Shaping a nanobody against a Desulfobacula redox disulfide domain

Target sequence: MSGKKKQVQNRITQQMTVLDVVSTCEKTLPVFKEYDAIAGECICCKSLFESIHSVAKKYDFDLQKLLNRLNAAASSNLL

Starting nanobody sequence: EVQLVESGGGLVQPGGSLRLSCAASGRGVSFDAVGWFRQAPGKGRELVASIIVIWDETYYPDSVEGRFTISRDNAKRMVYLQMNSLRAEDTAVYYCAAARRRPGEPSKIYWGQGTQVTVSS

Structure prediction before any mutation:
């Protein structure tokens, strides 16, 4: 069994809520603030308990691009 | 089991103030976010205030920004919503909500039963 070189702790998925994501890693908060400008409103204010999939659909974001940005932010400081 | 109980709703004049309280009970009660939602007749439930506990970050939609303030008392396990400069359009049932993260599963959301706020002359 090949073990991973690091424990997986930064896997943000589309089923996670905005709450799940920001609670996992504070560095994802700036990503949402960038997307607020595109959305025209505060995503954390409006969608805190909604899934990332729902947020992407609601604001017409590219879901994979959003997930990539969130995961990149969460991984910027590997513990 | 976890229970949320709201209190403090009632009838208030336009321009008035009201403070809502939410008490959380239950074994091992620890929440990662708490918030207040409201639902007016014939409308969907909308978030009006929240706190992300780990970073003590608060969020408000534009419709209530500057008028509503969420706060909490960690020692008493209480969450509050201070509502100032109330308007007729703030009339709704207000719900306390809390979320608890679970390993390997989506967060669990707990809802209170609601408290009526009516803003009328």
């Amino acid at each position: 069994m090949s073990g991973k070189k690091k424990q997986v702790q930064n896997r943000i998925t589309q089923q996670m809520t905005v709450l799940d994501v920001v609670s996992t890693c504070e560095k994802t908060l700036p990503v949402f603030k960038e997307y607020d400008a595109i959305a025209g409103e505060c995503i954390c204010c409006k969608s805190l308990f909604e899934s990332i999939h729902s947020v992407a659909k609601k604001y017409d974001f590219d879901l994979q691009k959003l997930l990539n940005r969130l995961n990149a932010a969460a991984s910027s400081n590997l513990l | 089991e976890v229970q949320l109980v709201e209190s403090g709703g009632g009838l208030v004049q336009p321009g008035g103030s009201l403070r809502l309280s939410c008490a959380a009970s239950g074994r091992g009660v620890s929440f990662d976010a708490v918030g207040w939602f409201r639902q007016a007749p014939g409308k969907g439930r909308e978030l009006v205030a929240s706190i992300i506990v780990i970073w003590d970050e608060t969020y408000y939609p534009d419709s209530v920004e500057g008028r509503f303030t969420i706060s909490r008392d960690n020692a008493k396990r209480m969450v509050y919503l201070q509502m100032n400069s109330l308007r007729a359009e703030d009339t709704a049932v207000y719900y306390c909500a809390a979320a608890r993260r679970r390993p390997g599963e989506p967060s669990k959301i707990y809802w209170g039963q609601g408290t009526q706020v009516t803003v009328s002359s």

The target is a hybrid cluster protein-associated redox disulfide domain-containing protein from Desulfobacula, and the sequence may represent just one domain of it. The site is built from helical residues (L19, D20, V22, S23, E26, L29, C44, C45 and K46) and loop residues (Q15, M16, T17, C25, C42, S47, L48 and F49). It thus mixes hydrophobic side chains with polar and charged ones.

The binder is a 121-residue nanobody, numbered sequentially along its chain like the target, rather than by an antibody scheme. All structures and binding outcomes here come from computation, not from measurement. Each round makes a mutation in the template, meaning the best design so far, and is judged against it. The first template is the starting nanobody, which cannot be placed on the target with confidence.

1. I54M, in CDR2, is predicted to be neutral. Methionine replaces a branched hydrophobic side chain with a more flexible one of similar bulk. Neither version settles into a trustworthy pose, so there are no contacts to compare. The template keeps I54.

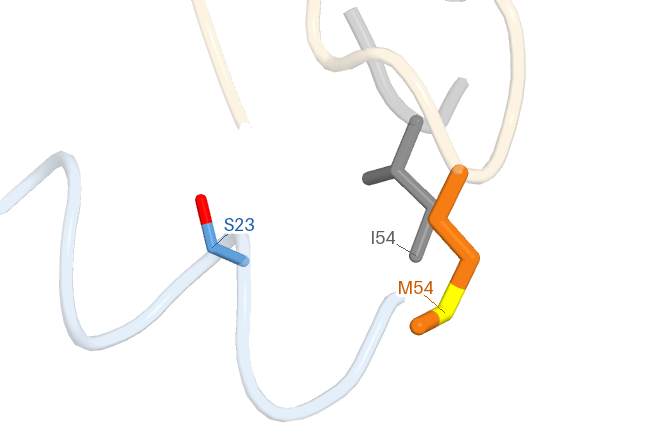
I54M near target S23, with the old side chain in gray, the new one in orange and target residues in blue. Dashes in these pictures mark polar contacts in a single prediction; only those that persist from model to model count as bonds in the text.

2. With V34L, in CDR1, the design comes out ahead in the prediction. A pose now emerges, although the leucine itself only grazes target F49. So little contact hardly explains the gain, and the longer side chain may instead act within the nanobody, helping to position CDR1. L34 enters the template.

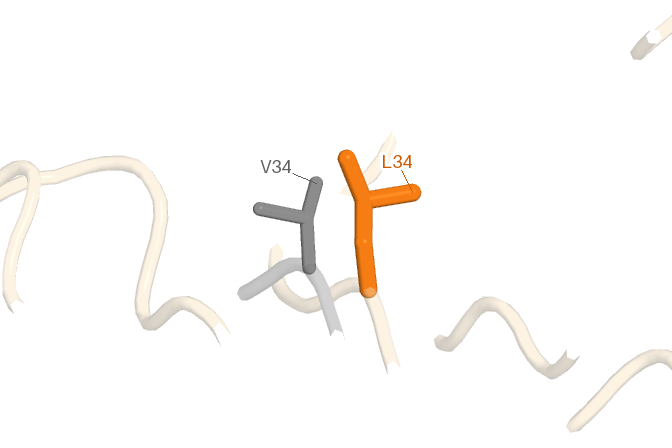
The V34L mutation, with no target residue near enough to be drawn.

3. The predicted effect of S107E, in CDR3, is strongly negative. The serine hydrogen-bonds to target D20, which is also held by a backbone hydrogen bond, whereas the glutamate variant has no reliable pose. A small hydroxyl group suits an aspartate partner. Glutamate probably fails because it cannot donate that bond and brings a like charge close to D20. S107 stays.

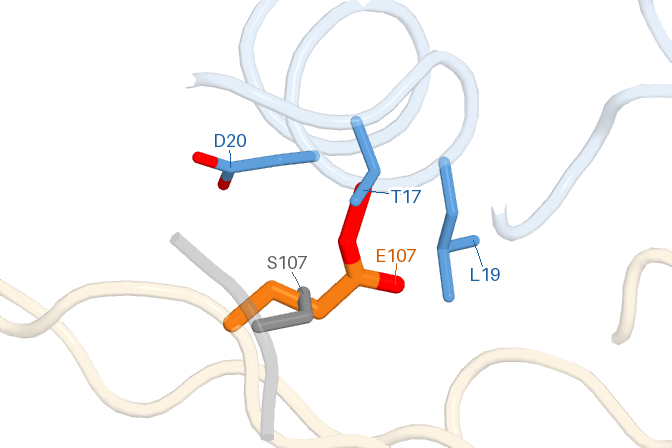
S107E with target T17, L19 and D20.

4. A33L, in CDR1, is predicted to be deleterious. The alanine rests against target L19 and F49, while the leucine meets L19 and L48 in a shifted pose. Binder L47 trades its contact with target K46 for a backbone hydrogen bond to C45, and binder E46 now touches that lysine. Binder I52 leaves target L19 and L48 for L29. The extra bulk seems to push the nanobody out of a better fit, and the mutation is dropped.

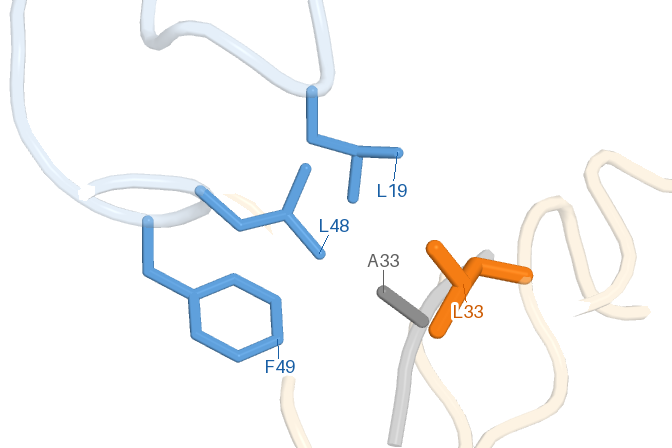
A33L beside target L19, L48 and F49.

5. A33V, at the same CDR1 position, comes out far behind in the prediction. The alanine's contacts with target L19 and F49 give way to an uncertain pose. Valine is smaller than leucine yet does more harm, so volume is not the whole story. Its branch lies next to the backbone, where it may be harder to accommodate. The template is unchanged.

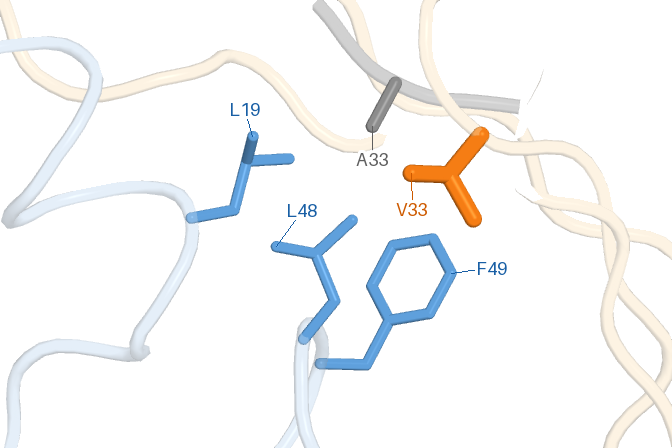
A33V and the target residues L19, L48 and F49.

6. For E105I, in CDR3, the prediction shows essentially no change. The glutamate only brushes target D20, and the isoleucine makes no consistent contact. Removing an acid near another acid might seem helpful, but this position appears too peripheral for it to matter. E105 is retained.

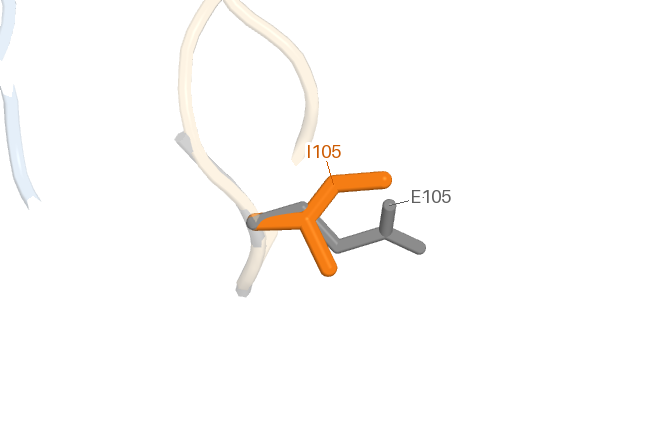
Close-up of E105I, where no target residue lies within drawing range.

7. W55L, in CDR2, is predicted to be highly deleterious. The tryptophan lies against target E26, and with leucine the binder can no longer be placed reliably. Leucine is still hydrophobic, but it lacks the reach, flat face and hydrogen-bond donor of tryptophan, any of which could matter here. It is not kept.

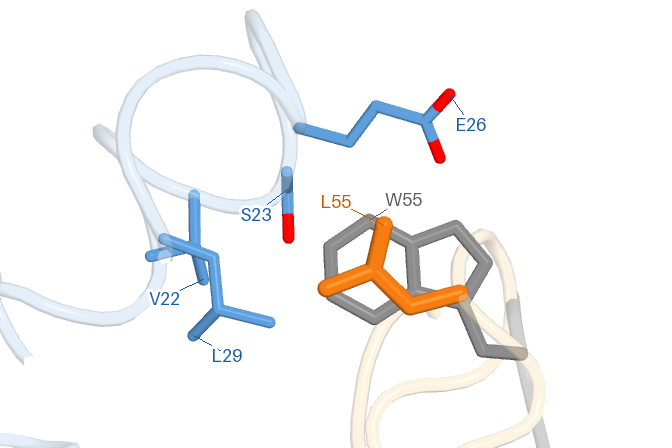
W55L among target V22, S23, E26 and L29.

8. W55Y, also at this CDR2 position, comes out far ahead in the prediction. Where tryptophan touches only target E26, tyrosine sits against both V22 and E26 and hydrogen-bonds to their backbone. Framework L47 of the binder also gains contact with target F49. Taken with the leucine result, this suggests that the spot suits an aromatic ring, especially one whose hydroxyl can reach the target's main chain. Y55 joins the template.

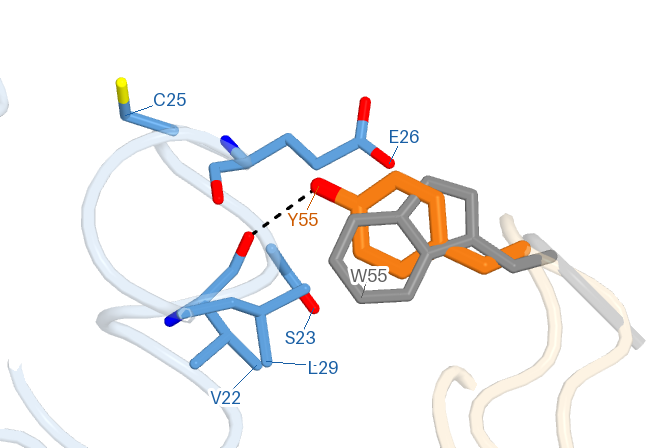
W55Y surrounded by target V22, S23, C25, E26 and L29.

9. I52V, in CDR2, has a large negative predicted effect. The isoleucine nestles against target L19 and L48, but the valine variant has no dependable pose. Only one methylene group is removed, so the fit to these leucines appears to require the full length of isoleucine. I52 remains.

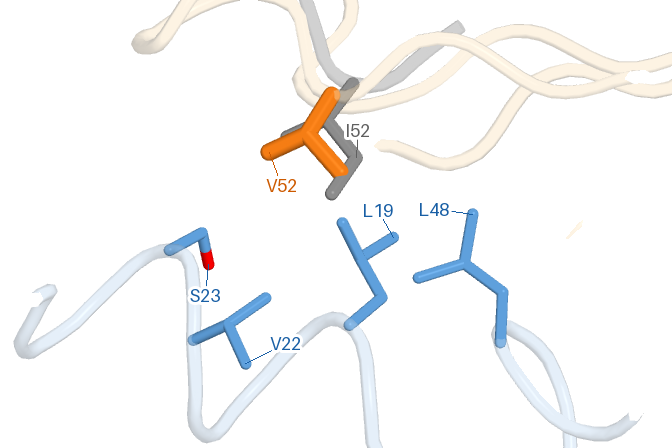
I52V with target L19, V22, S23 and L48.

10. A99R, in CDR3, puts the design far behind in the prediction. The alanine sits against target F49, and with arginine the pose becomes uncertain. A long, charged side chain probably finds neither room nor enough water at this nonpolar contact. The template keeps A99.

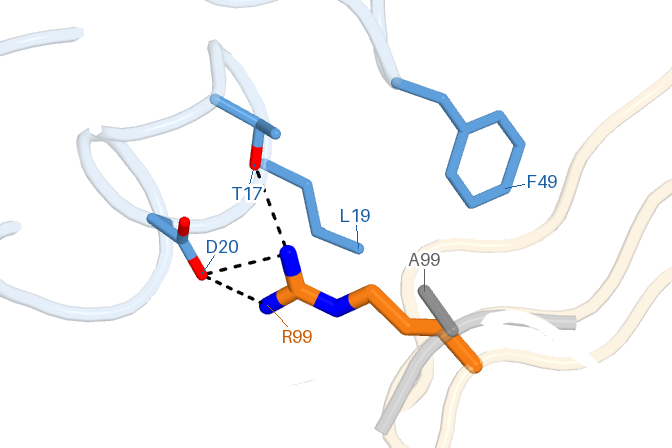
A99R near target T17, L19, D20 and F49.

11. The mutation D32S, in CDR1, is predicted to be strongly deleterious. The aspartate makes only a glancing contact with target L19, yet the serine variant loses the pose. That contact does not explain so large an effect, though serine may be too short to fill the space or support the loop. It is discarded.

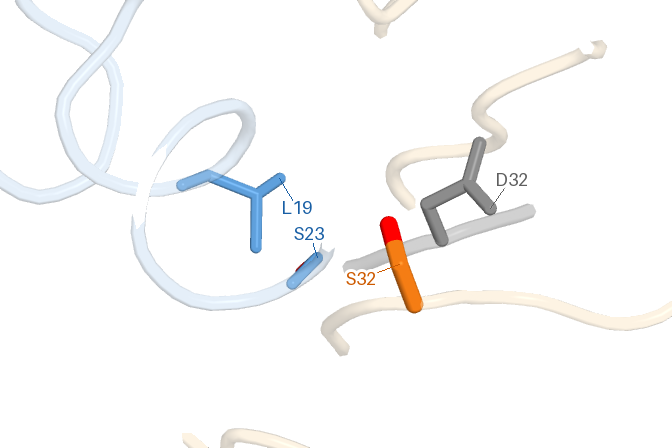
D32S next to target L19 and S23.

12. For R101W, in CDR3, the predicted effect is sharply negative. The arginine lies against target D20 and hydrogen-bonds to T24. The tryptophan instead touches L19, V22, S23 and L29, with the nanobody in a different pose. The ring may compete for surface that CDR1 and CDR2 were using, so its new hydrophobic contacts are not simply added to the old interface. R101 stays.

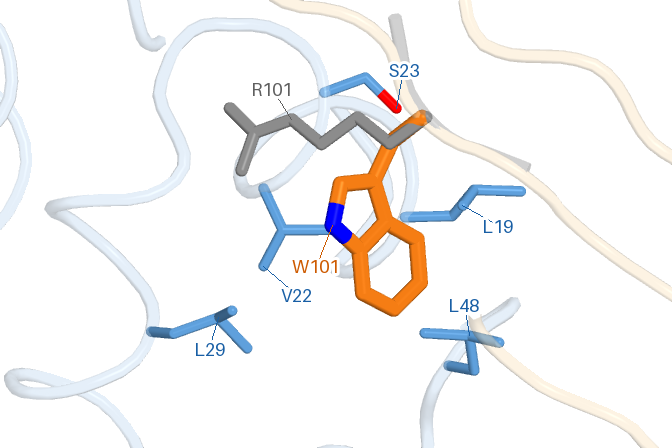
R101W with target L19, V22, S23, L29 and L48, the old binder being laid onto the new pose.

13. S107P, in CDR3, falls far behind the template in the prediction. The serine's hydrogen bonds to target D20 disappear along with any reliable pose. Proline has neither a hydroxyl nor a backbone NH, and it also constrains the loop. Since the uncharged proline fares badly just as glutamate does, lost hydrogen bonding is a likelier common cause than charge alone. The serine is kept.

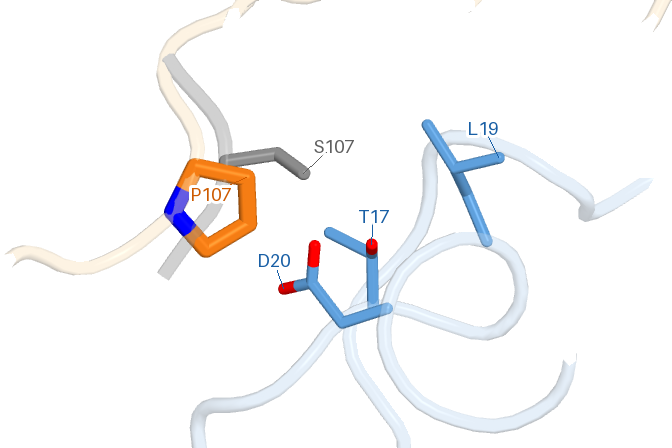
S107P with target T17, L19 and D20, the variant being laid onto the earlier design's pose.

14. I52A, in CDR2, is predicted to be severely deleterious. The isoleucine's contacts with target L19 and L48 are again replaced by an uncertain pose. Both valine and alanine shorten the side chain, which supports the inference that this hydrophobic space needs filling. I52 stays in the template.

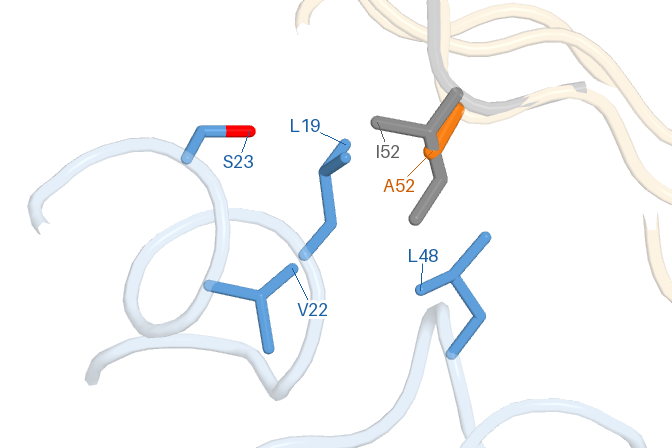
I52A with target L19, V22, S23 and L48, shown by overlaying the variant on the earlier design's pose.

15. D32L, in CDR1, is predicted to be beneficial. Aspartate only skims target L19, whereas leucine settles against both L19 and S23. The two side chains have a similar branched shape, but leucine offers a nonpolar surface. Serine also removes the charge and does poorly, so the gain probably comes from keeping the reach while improving the packing. L32 is carried forward.

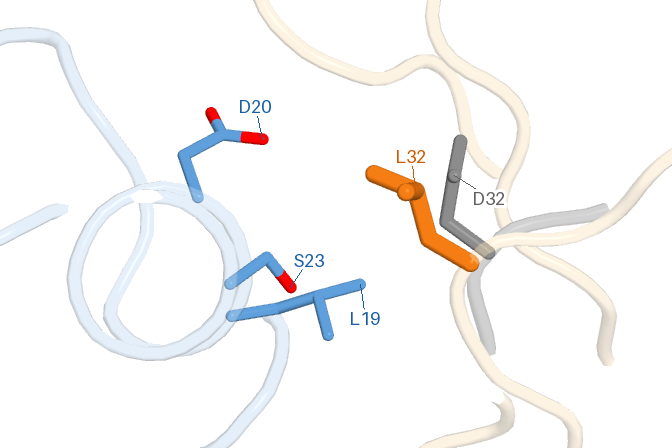
D32L alongside target L19, D20 and S23.

16. The predicted effect of A33G, in CDR1, is positive. Alanine presses against target L19 and F49, while glycine has only faint contact with them, so added contact at this position is not the explanation. Both larger residues tried here are worse than alanine. Removing the side chain may therefore relieve crowding, or let the backbone adopt a better shape. G33 becomes part of the template.

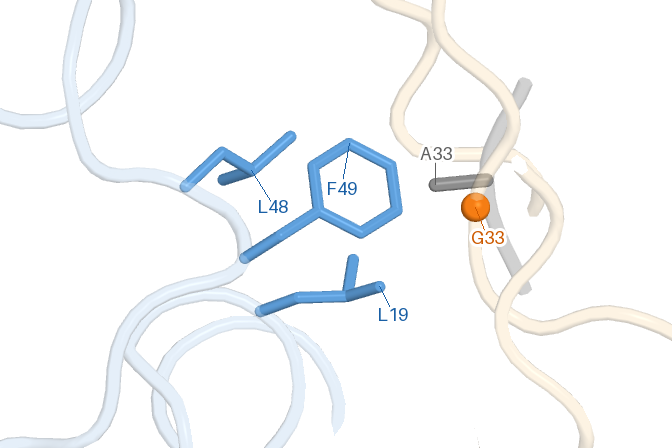
A33G facing target L19, L48 and F49.

17. L34F, in CDR1, leaves the prediction about level. Like leucine, phenylalanine makes only marginal contact with target F49. Elsewhere, binder L32 gains contact with target D20, and binder I54 loses its contact with S23. The position seems to accept either of these hydrophobic residues larger than the original valine, and the template keeps L34.

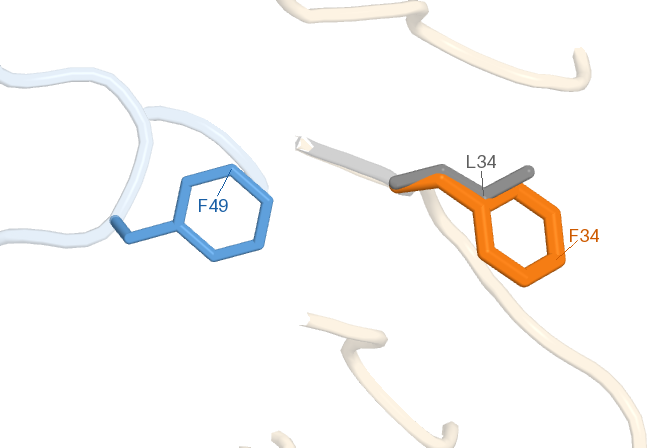
L34F with target F49.

18. G35L, in CDR1, comes out far behind in the prediction. The glycine lies just within reach of target F49, and the leucine variant has no trustworthy pose. A glycine can contribute by leaving space, and leucine probably occupies room that the target's ring needs. G35 is retained.

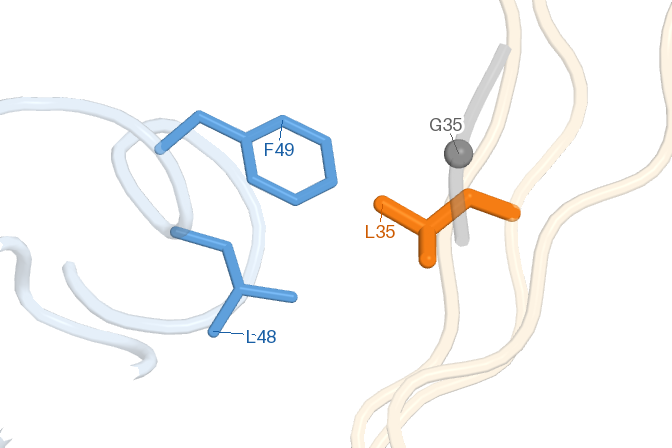
G35L near target L48 and F49.

The best design overall is the template from round 16, which carries D32L, A33G, V34L and W55Y. It comes out far ahead of the starting nanobody in the prediction, and its modelled interface is confident.

Final nanobody sequence: EVQLVESGGGLVQPGGSLRLSCAASGRGVSFLGLGWFRQAPGKGRELVASIIVIYDETYYPDSVEGRFTISRDNAKRMVYLQMNSLRAEDTAVYYCAAARRRPGEPSKIYWGQGTQVTVSS

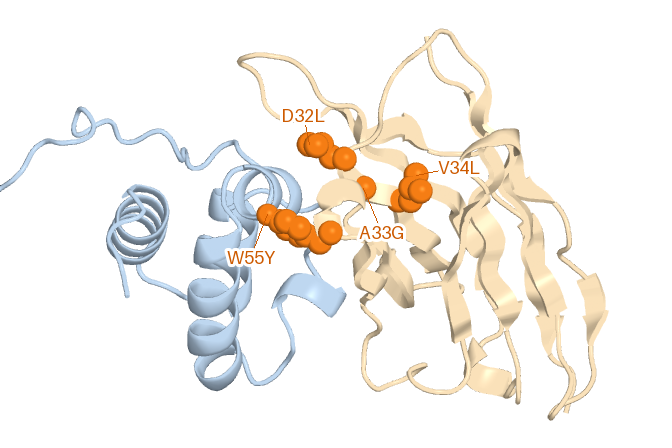
The whole final complex, with the target in pale blue, the binder in pale orange and the side chains that differ from the start as orange spheres.

What this target wants, according to the predictions, is a close hydrophobic fit around its L19, L48 and F49. In the final model, binder L32 meets target L19, and binder I52 meets L19 and L48. Target F49 is surrounded by binder F37, L47, A99 and I109. The framework takes a real share: binder L47 also contacts target C45, K46 and L48, and binder P61 touches K46. From the CDRs, Y59 lies against target C44 and C45, I54 against S23, and P106 against Q15 and M16. Several of these binder positions are never mutated, so their importance is inferred from structure alone.

The predictions also favor specific polar anchors. Tyrosine at binder position 55 hydrogen-bonds to the backbone of target V22 and E26 while resting against them and L29. Serine at binder position 107 holds target D20 through side chain and backbone. In CDR1, the favored pattern is leucine at 32, glycine at 33 and 35, and leucine or phenylalanine at 34.

On the binder, the predictions argue against added bulk at 33, 35 and 99, shorter side chains at 32 and 52, leucine at 55, and glutamate or proline at 107. They also favor arginine over tryptophan at 101, although R101 is not among the final model's contacts. The substitutions tried at 54 and 105 make little difference. Binder E57 remains close to the like charge of target E26, a possible liability that these rounds leave untested.